Designing a nanobody against a Chitinophagaceae histidine kinase

The target is a HAMP domain-containing histidine kinase from a Chitinophagaceae bacterium, possibly just one domain of it.

Target sequence: MKNMIAEQQTTSRLFQLVEQLVRSSQPSLTKSHSCVVNDIPEDLLVHTDQEMLSTVISGMLGIAITNAKDSCIRISATMNSNMVNLDLRDYNRFNSYSSASGLRHMQTLVSRIGGTLALVSRRQGEKTIALSFPCRQDAA

Starting nanobody, numbered sequentially along the chain: QVQLVESGGGLVQPGRSLRLSCAASGYISPNSPMAWYRQAPGKQRELVASIFTDRITLYADSVKGRFTISRDNGKNTVYLQMNSLKPEDTAVYYCNVPTEDYWGQGTQVTVSS

Computed backbone of the complex, before any changes:
Amino acid sequence: MKNMIAEQQTTSRLFQLVEQLVRSSQPSLTKSHSCVVNDIPEDLLVHTDQEMLSTVISGMLGIAITNAKDSCIRISATMNSNMVNLDLRDYNRFNSYSSASGLRHMQTLVSRIGGTLALVSRRQGEKTIALSFPCRQDAA
Amino acid sequence: QVQLVESGGGLVQPGRSLRLSCAASGYISPNSPMAWYRQAPGKQRELVASIFTDRITLYADSVKGRFTISRDNGKNTVYLQMNSLKPEDTAVYYCNVPTEDYWGQGTQVTVSS
């Protein structure tokens, strides 16, 4: 009874999950004359609430694509010690992310999965939306 | 560019209901969240409700159980059903697409006995 609503965690390949979300975003990508390159390792597995994670990544994509023009957005991810770090990077220096309102709104949802979401500049001209969240490898 | 038009506000007595609508012009991704915020005089704008999917919604504690956010099949219109209205719900209600940081002009809701 306890596991019917809030604790449905499954194992998925993060690469495939992101591929599906990018496909769903194709109309917005076409409108902004942009594309997404998925650099996530194909064998990276995540154990999490897939609907919540999909919703978070969809929101990150929405923020990035809305601010993109003639851009190639790259998505990468790593896992270190039960933490997944997922980055959306935009190298077009003419793009700017709008106010923090969208990020702040998404941070409310991200906190439900124990994660953090931030806009960072890691390299000259690069704008990155960075997601970090715990992913239990021993989850059941 | 997306334009948001709120409607359905008005003056009502405590305990009554109102249904707010927000229609978006232009394309909004079906995965984009939509939200309602409100701002009472002299207060900061606060989140009332968000809908990310039909199954993933957020509510302010002050409105849980009384307000329901929903979205039509076309994903261009979001609703806020406000039941058991209280004077404390008096505010301008704004529709918002958070990932695009776009806001409507707002609709006034006044709950007065």
């Amino acid at each position: 009874m306890k596991n019917m609503i809030a604790e449905q965690q499954t194992t998925s390949r993060l690469f495939q999950l992101v591929e599906q979300l990018v496909r769903s975003s194709q109309p917005s990508l076409t409108k902004s004359h942009s594309c997404v390159v998925n650099d996530i390792p194909e064998d990276l597995l995540v154990h999490t609430d897939q609907e919540m994670l999909s919703t978070v990544i969809s929101g990150m994509l929405g923020i990035a694509i809305t601010n993109a023009k003639d851009s190639c957005i790259r998505i990468s991810a790593t896992m270190n010690s039960n933490m997944v770090n997922l980055d959306l990077r935009d190298y077009n220096r003419f793009n700017s992310y709008s106010s923090a309102s969208g990020l702040r709104h998404m941070q409310t949802l991200v906190s439900r999965i124990g994660g953090t979401l931030a806009l960072v500049s890691r390299r000259q001209g690069e704008k990155t939306i960075a997601l970090s969240f715990p992913c239990r490898q021993d989850a059941a | 560019q997306v334009q948001l038009v709120e409607s359905g506000g008005g003056l009502v007595q405590p305990g009554r209901s109102l249904r707010l609508s927000c229609a978006a012009s232009g394309y909004i991704s079906p995965n984009s969240p939509m939200a309602w915020y409100r701002q009472a005089p002299g207060k900061q704008r606060e989140l009332v409700a968000s809908i990310f999917t039909d199954r993933i919604t957020l509510y302010a504690d002050s409105v849980k159980g009384r307000f329901t956010i929903s979205r039509d099949n076309g994903k261009n219109t979001v609703y806020l059903q406000m039941n058991s209205l209280k004077p404390e719900d008096t505010a301008v209600y704004y529709c918002n697409v958070p990932t695009e940081d776009y806001w409507g002009q707002g609709t006034q809701v006044t709950v007065s006995s």

All structures and outcomes here are computed predictions, not laboratory measurements.

1. Leu58Ile/Thr99Phe changes the binder's CDR2, where Leu58 rests on target Thr108, and CDR3, where Thr99 meets target Gly59 and Ile63. Predicted affinity rises over the starting design, making this the current lead. Ile58 keeps the Thr108 contact, while Phe99 extends to target Gly62, Gly102 and Met106. Glycines leave room on a helix surface, and a flat, nonpolar ring plausibly fills it, though the two changes share the credit.

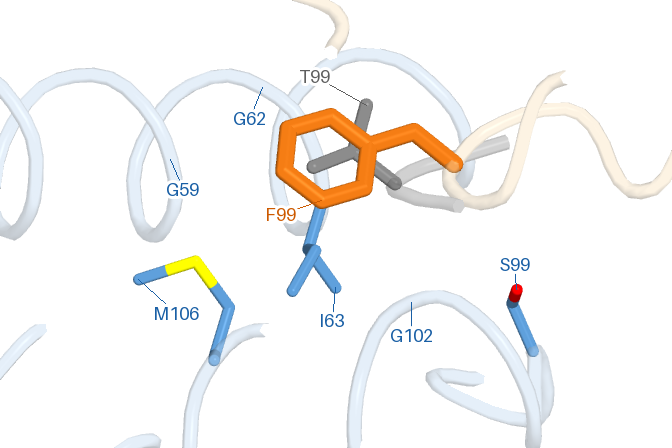
Thr99Phe among target Gly59, Gly62, Ile63, Gly102 and Met106, with the old side chain gray, the new one orange and target residues blue. Dashes in these pictures mark polar contacts in a single prediction; some don't hold up in repeat predictions, and the text doesn't count them.

2. Phe52Leu/Phe99Tyr alters two binder rings: Phe52 in CDR2, lying against target Thr55, His105, Met106 and Leu109, and Phe99 on its glycine-rich patch. The variant is predicted to associate far less readily than the current lead and is dropped. The model cannot place it with confidence, so explanations are tentative: leucine may underfill its site, or tyrosine's hydroxyl may be buried without a partner.

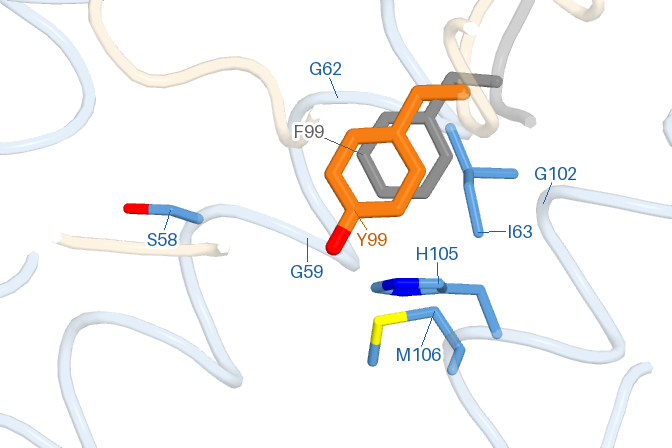
Phe99Tyr with target Gly59, Gly62, Ile63, Gly102 and Met106.

3. In Ser29Arg/Ile56Phe, the binder's CDR1 serine has no lasting contact, while its CDR2 isoleucine sits against target Glu51, Met52, Thr55 and Leu109. The pair is predicted to reduce binding, so the lead stands. Arg29 hydrogen-bonds to target Ser25 and the Ser58 backbone, and binder Arg55 gains a salt bridge to target Asp49. But Phe56 loses Thr55, and packing between binder Phe99 and target Gly62 disappears. The new polar bonds may not repay a poorer fit.

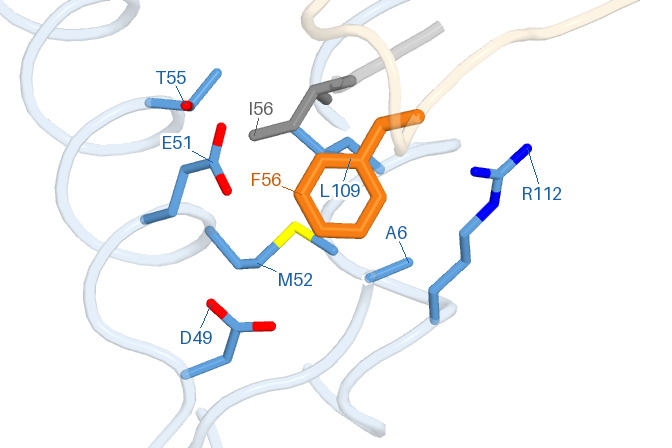
Ile56Phe beside target Glu51, Met52, Thr55 and Leu109.

4. Asn31Phe/Asn96His replaces two binder asparagines: Asn31 in CDR1 grazes target Ser58, and Asn96 in CDR3 grazes target Ser101 and His105. Modelled affinity increases, and both changes join the lead. Phe31 spreads over target Ser24, Ser25, Ser58 and Gly62, whereas His96 only brushes Ser101. Binder Pro33 also settles on target His105, and the backbone of binder Pro98 hydrogen-bonds to target Ser101. A ring covering more small helix residues is the likeliest benefit, although His96 could help indirectly.

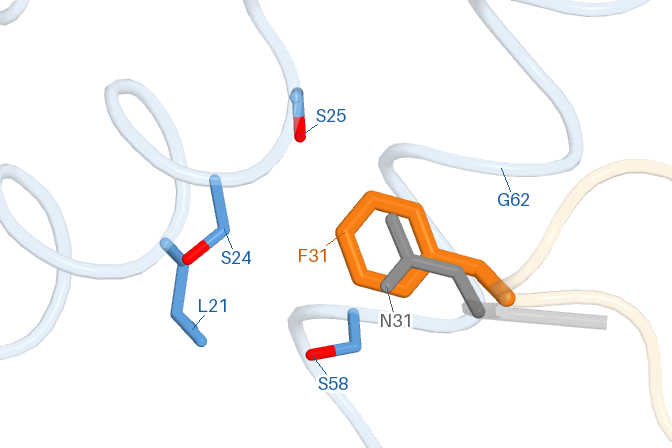
Asn31Phe with target Leu21, Ser24, Ser25, Ser58 and Gly62.

5. Arg55Lys/Asp101Trp changes the binder's CDR2 arginine, which forms a salt bridge with target Glu51, and its CDR3 aspartate, which hydrogen-bonds to target Ser101. This variant is expected to associate much less readily than the current lead and is set aside. No reliable binding arrangement emerges. Lysine keeps the charge but lacks arginine's broad bonding group, and tryptophan replaces a small polar contact with bulk; either could be responsible.

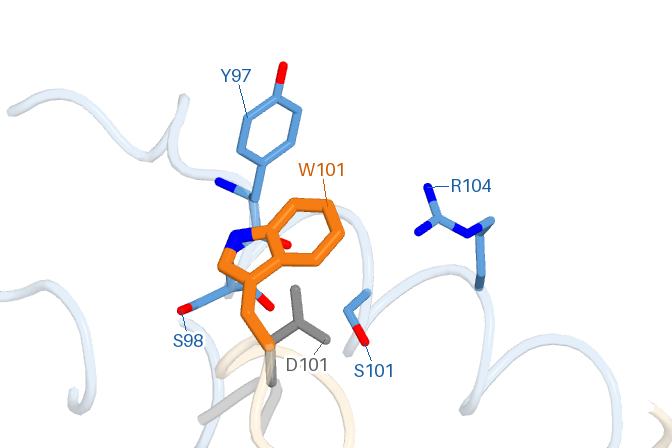
Asp101Trp overlaid on the earlier design's pose, near target Tyr97, Ser98, Ser101 and Arg104.

6. Ser29Asn/Phe99Pro swaps binder Ser29, now just reaching target Thr66, and binder Phe99, which covers the patch around target Ile63 and Met106. These changes sharply reduce predicted binding, and neither is kept. The complex is too uncertain to read contacts from. Proline removes the aromatic surface and constrains the CDR3 backbone, making it the more obvious suspect.

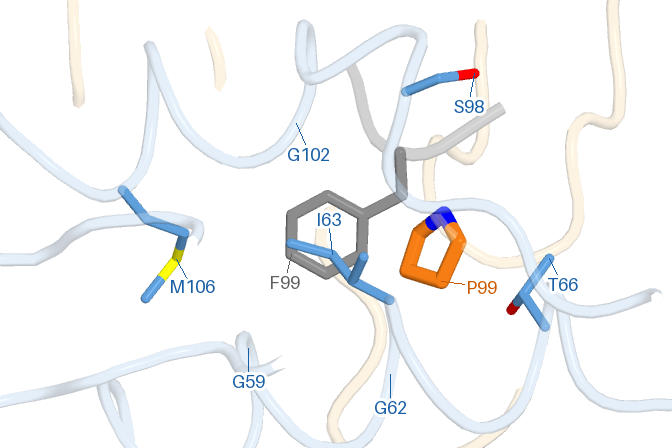
Phe99Pro with target Gly59, Gly62, Ile63, Gly102 and Met106.

7. Ser29Lys/Glu100Tyr involves two lightly engaged binder residues, Ser29 near target Thr66 and Glu100 in CDR3 near target Ser98. Computed affinity falls below that of the current lead, which stays. Tyr100 packs against Thr66, and Lys29 skims target Ser28 and Gly62, but binder Phe31 comes away from target Ser24, Ser25 and Ser58. The larger side chains may shift CDR1, trading a broad contact for a narrow one.

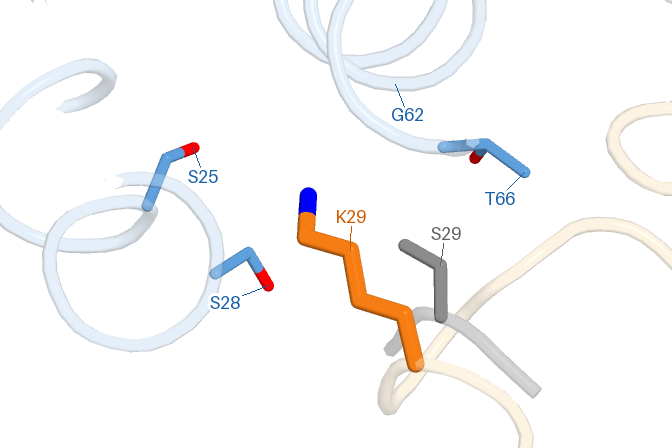
Ser29Lys near target Ser25, Ser28, Gly62 and Thr66.

8. Phe31Ile/His96Asn revisits the binder ring on target Ser24, Ser25, Ser58 and Gly62, and the histidine beside target Ser101. The variant is predicted to associate less readily, leaving the lead unchanged. Ile31 retains only Ser58 and Gly62, and Asn96 makes no consistent contact. Binder Pro33 loses target His105, and the Pro98 backbone loses its bond to target Ser101. Isoleucine seems too short to span the patch, but the reversal at 96 may also matter.

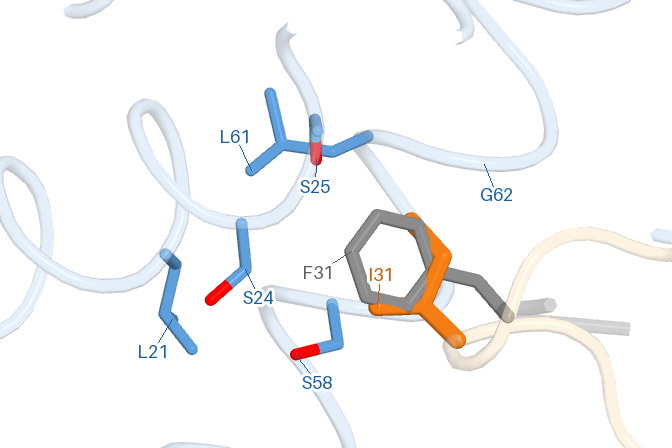
Phe31Ile with target Ser24, Ser25, Ser58 and Gly62.

9. With Ile58Ser/Asp101Tyr, the binder exchanges an isoleucine packed against target Thr108 and Leu109, and the aspartate bonded to target Ser101. The combination is predicted to weaken binding greatly and is discarded. Binder Ser58 hardly reaches target Thr108 and Arg112, while Tyr101 touches target Ser101 without the hydrogen bond. Bonds from binder Tyr37 to target His105 and binder Pro98 to target Ser101 vanish too. Losing nonpolar cover and polar anchoring together probably loosens this side of the interface.

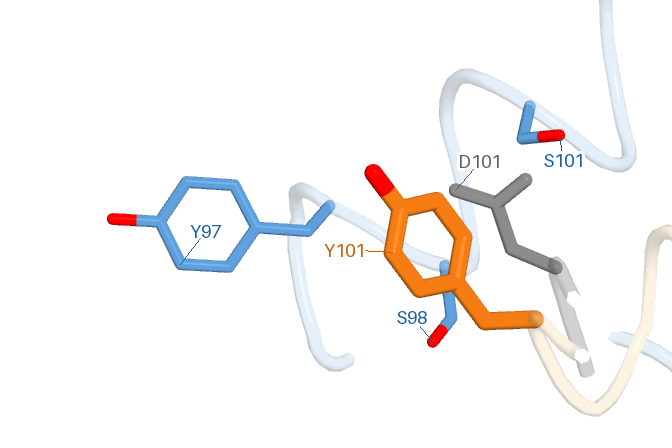
Asp101Tyr beside target Tyr97, Ser98 and Ser101.

10. Pro30Val/Glu100Asp changes binder Pro30 in CDR1, in glancing contact with target Ser28, and Glu100, at the fringe of target Ser98. Predicted affinity increases, and this becomes the current lead. Val30 nestles against target Ser25, Ser28 and Ile65, while Asp100 only grazes Thr66. Binder Ser29 now hydrogen-bonds to Thr66, and Phe31 reaches target Leu61. Valine may both add nonpolar surface and free CDR1 to settle, though its effect is not separated from that of Asp100.

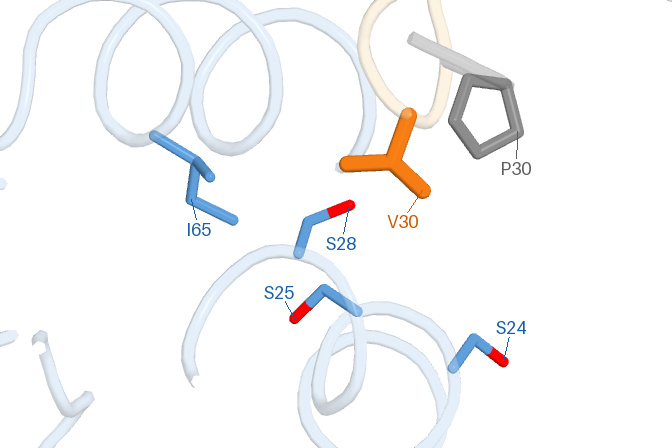
Pro30Val with target Ser24, Ser25, Ser28 and Ile65.

11. Val30Gly/Pro98Phe replaces that valine, on target Ser25, Ser28 and Ile65, and the binder's CDR3 proline, which leans on target His105 and bonds to Ser101 through its backbone. The variant is modelled as associating far less readily than the current lead and goes no further. Phe98 contacts target Ile63, Gly102, His105 and Met106, but the backbone bond is gone. Gly30 holds nothing, and binder Tyr27 and Ser29 lose their hydrogen bonds to target Ser28 and Thr66. The extra ring apparently cannot offset a detached stretch of CDR1.

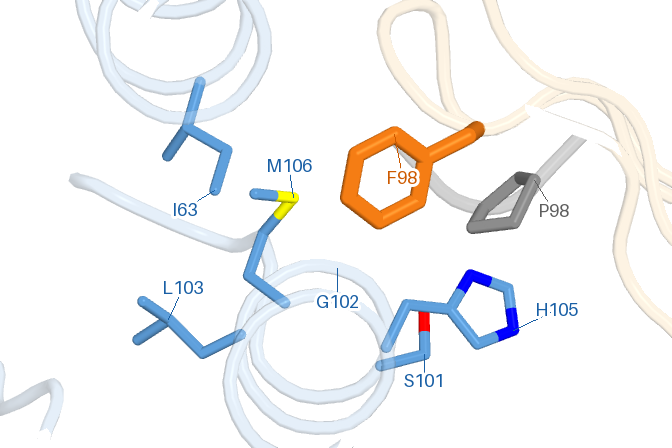
Pro98Phe among target Ile63, Ser101, Gly102, His105 and Met106.

12. Ser29Phe/Val30Pro alters the binder serine bonded to target Thr66 and the neighboring valine on target Ser25, Ser28 and Ile65. Together they reduce predicted binding, so the lead holds. Phe29 packs widely, on target Ser25, Ser28, Leu61, Gly62, Ile65 and Thr66. However, Pro30 makes only faint contact, and binder Phe31 gives up Ser25, Leu61 and Gly62. The new ring seems mostly to take over surface its neighbors already covered, while sacrificing a hydrogen bond.

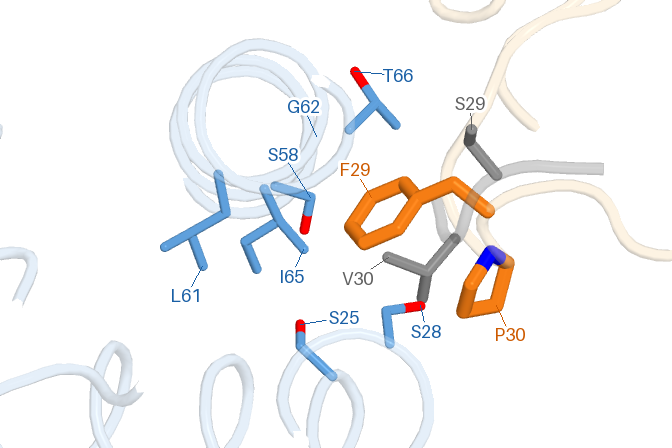
Ser29Phe/Val30Pro with target Ser25, Ser28, Leu61, Gly62, Ile65 and Thr66.

13. Ala35Arg/Ile56Asn changes binder Ala35 in CDR1, just within reach of target His105, and Ile56, seated on target Glu51, Met52, Thr55 and Leu109. Computed affinity drops far below the current lead's, and the variant is left behind. Its placement on the target is uncertain. Arginine might crowd His105, and polar asparagine is probably a poor match for methionine and leucine.

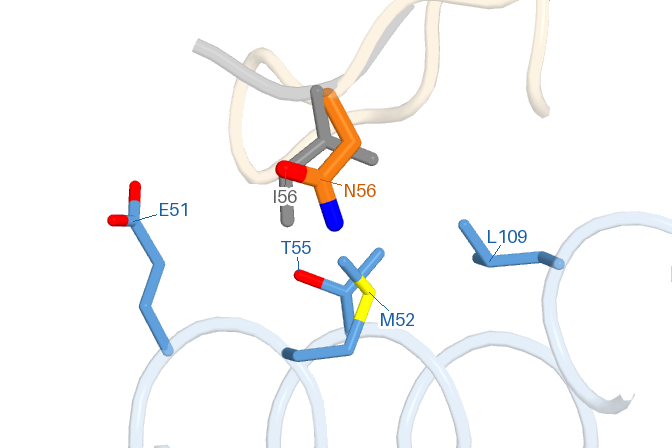
Ile56Asn overlaid on the earlier design's pose, with target Glu51, Met52, Thr55 and Leu109.

14. Tyr27Gln/Pro98Asp replaces the binder's CDR1 tyrosine, hydrogen-bonded to target Ser28, and the proline contacting target Ser101 and His105. The variant is expected to associate less readily than the current lead and is not adopted. Asp98 hydrogen-bonds to target Ser101, His105 and the Gly102 backbone, but Gln27 finds no steady partner, and binder Pro33 and Ser50 lose their packing and hydrogen bond, respectively, with His105. The aspartate may simply compete with existing partners while paying to shed its water.

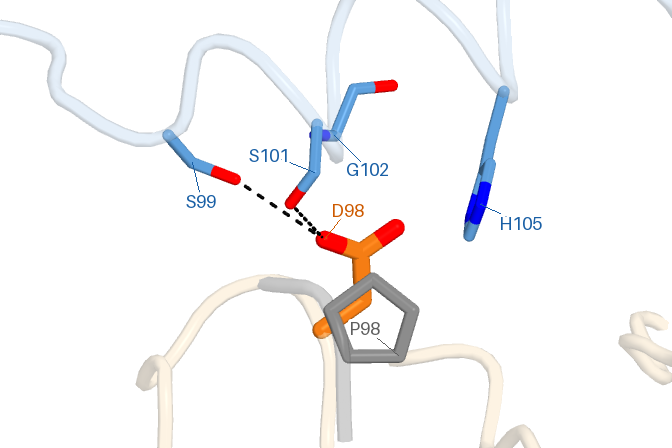
Pro98Asp near target Ser99, Ser101, Gly102 and His105.

15. Pro33Gly/Ile56Leu changes the binder's CDR1 proline on target His105 and the isoleucine spanning target Glu51, Met52, Thr55 and Leu109. The pair is predicted to reduce binding, and the lead remains. Gly33 loses contact and Leu56 misses Leu109. Binder framework residues Tyr37 and Leu47 pick up His105, but Tyr27 and Ser29 lose their bonds to target Ser28 and Thr66. Glycine may let CDR1 slacken, and leucine's different branching may fit less well.

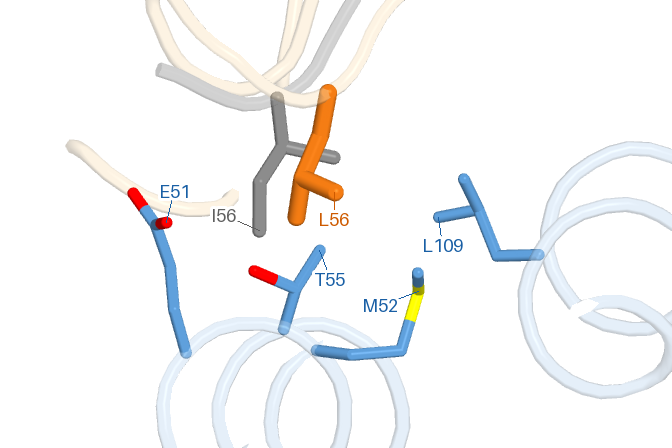
Ile56Leu against target Glu51, Met52, Thr55 and Leu109.

The best design overall is variant 10, carrying Pro30Val/Asn31Phe/Leu58Ile/Asn96His/Thr99Phe/Glu100Asp. It has a confidently modelled interface and is predicted to bind far better than the starting nanobody.

Final sequence: QVQLVESGGGLVQPGRSLRLSCAASGYISVFSPMAWYRQAPGKQRELVASIFTDRITIYADSVKGRFTISRDNGKNTVYLQMNSLKPEDTAVYYCHVPFDDYWGQGTQVTVSS

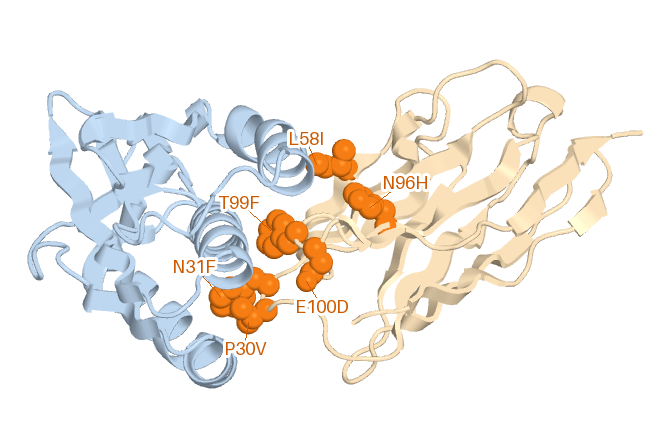
The whole final complex, with the target pale blue, the binder pale orange and side chains that differ from the start as orange spheres.

Every change came in a pair, so preferences at single positions remain inferences. The predictions favor nonpolar cover over the target's small helix residues: binder Phe99 across target Gly59, Gly62, Ile63, Gly102 and Met106, and binder Phe31 across target Leu21, Ser24, Ser25, Ser58, Leu61 and Gly62, with compact Val30 reaching target Ile65. In CDR2, they favor Phe52 and Ile56 around target Thr55 and Leu109, and a branched nonpolar residue at 58 against target Thr108.

The favored polar anchors are binder Arg55 to target Glu51, Tyr27 to Ser28, Ser29 to Thr66, and Ser50 to His105. Binder prolines 33 and 98 also rest on that histidine, with the Pro98 backbone and a small, polar Asp101 meeting target Ser101.

The predictions argue against larger residues at binder position 29, aromatics at 101, glycine at 30 or 33, and replacing Phe52, Ile56, Pro98 or Phe99, even with close relatives. They tend to reward covering unused target surface while leaving neighboring contacts intact.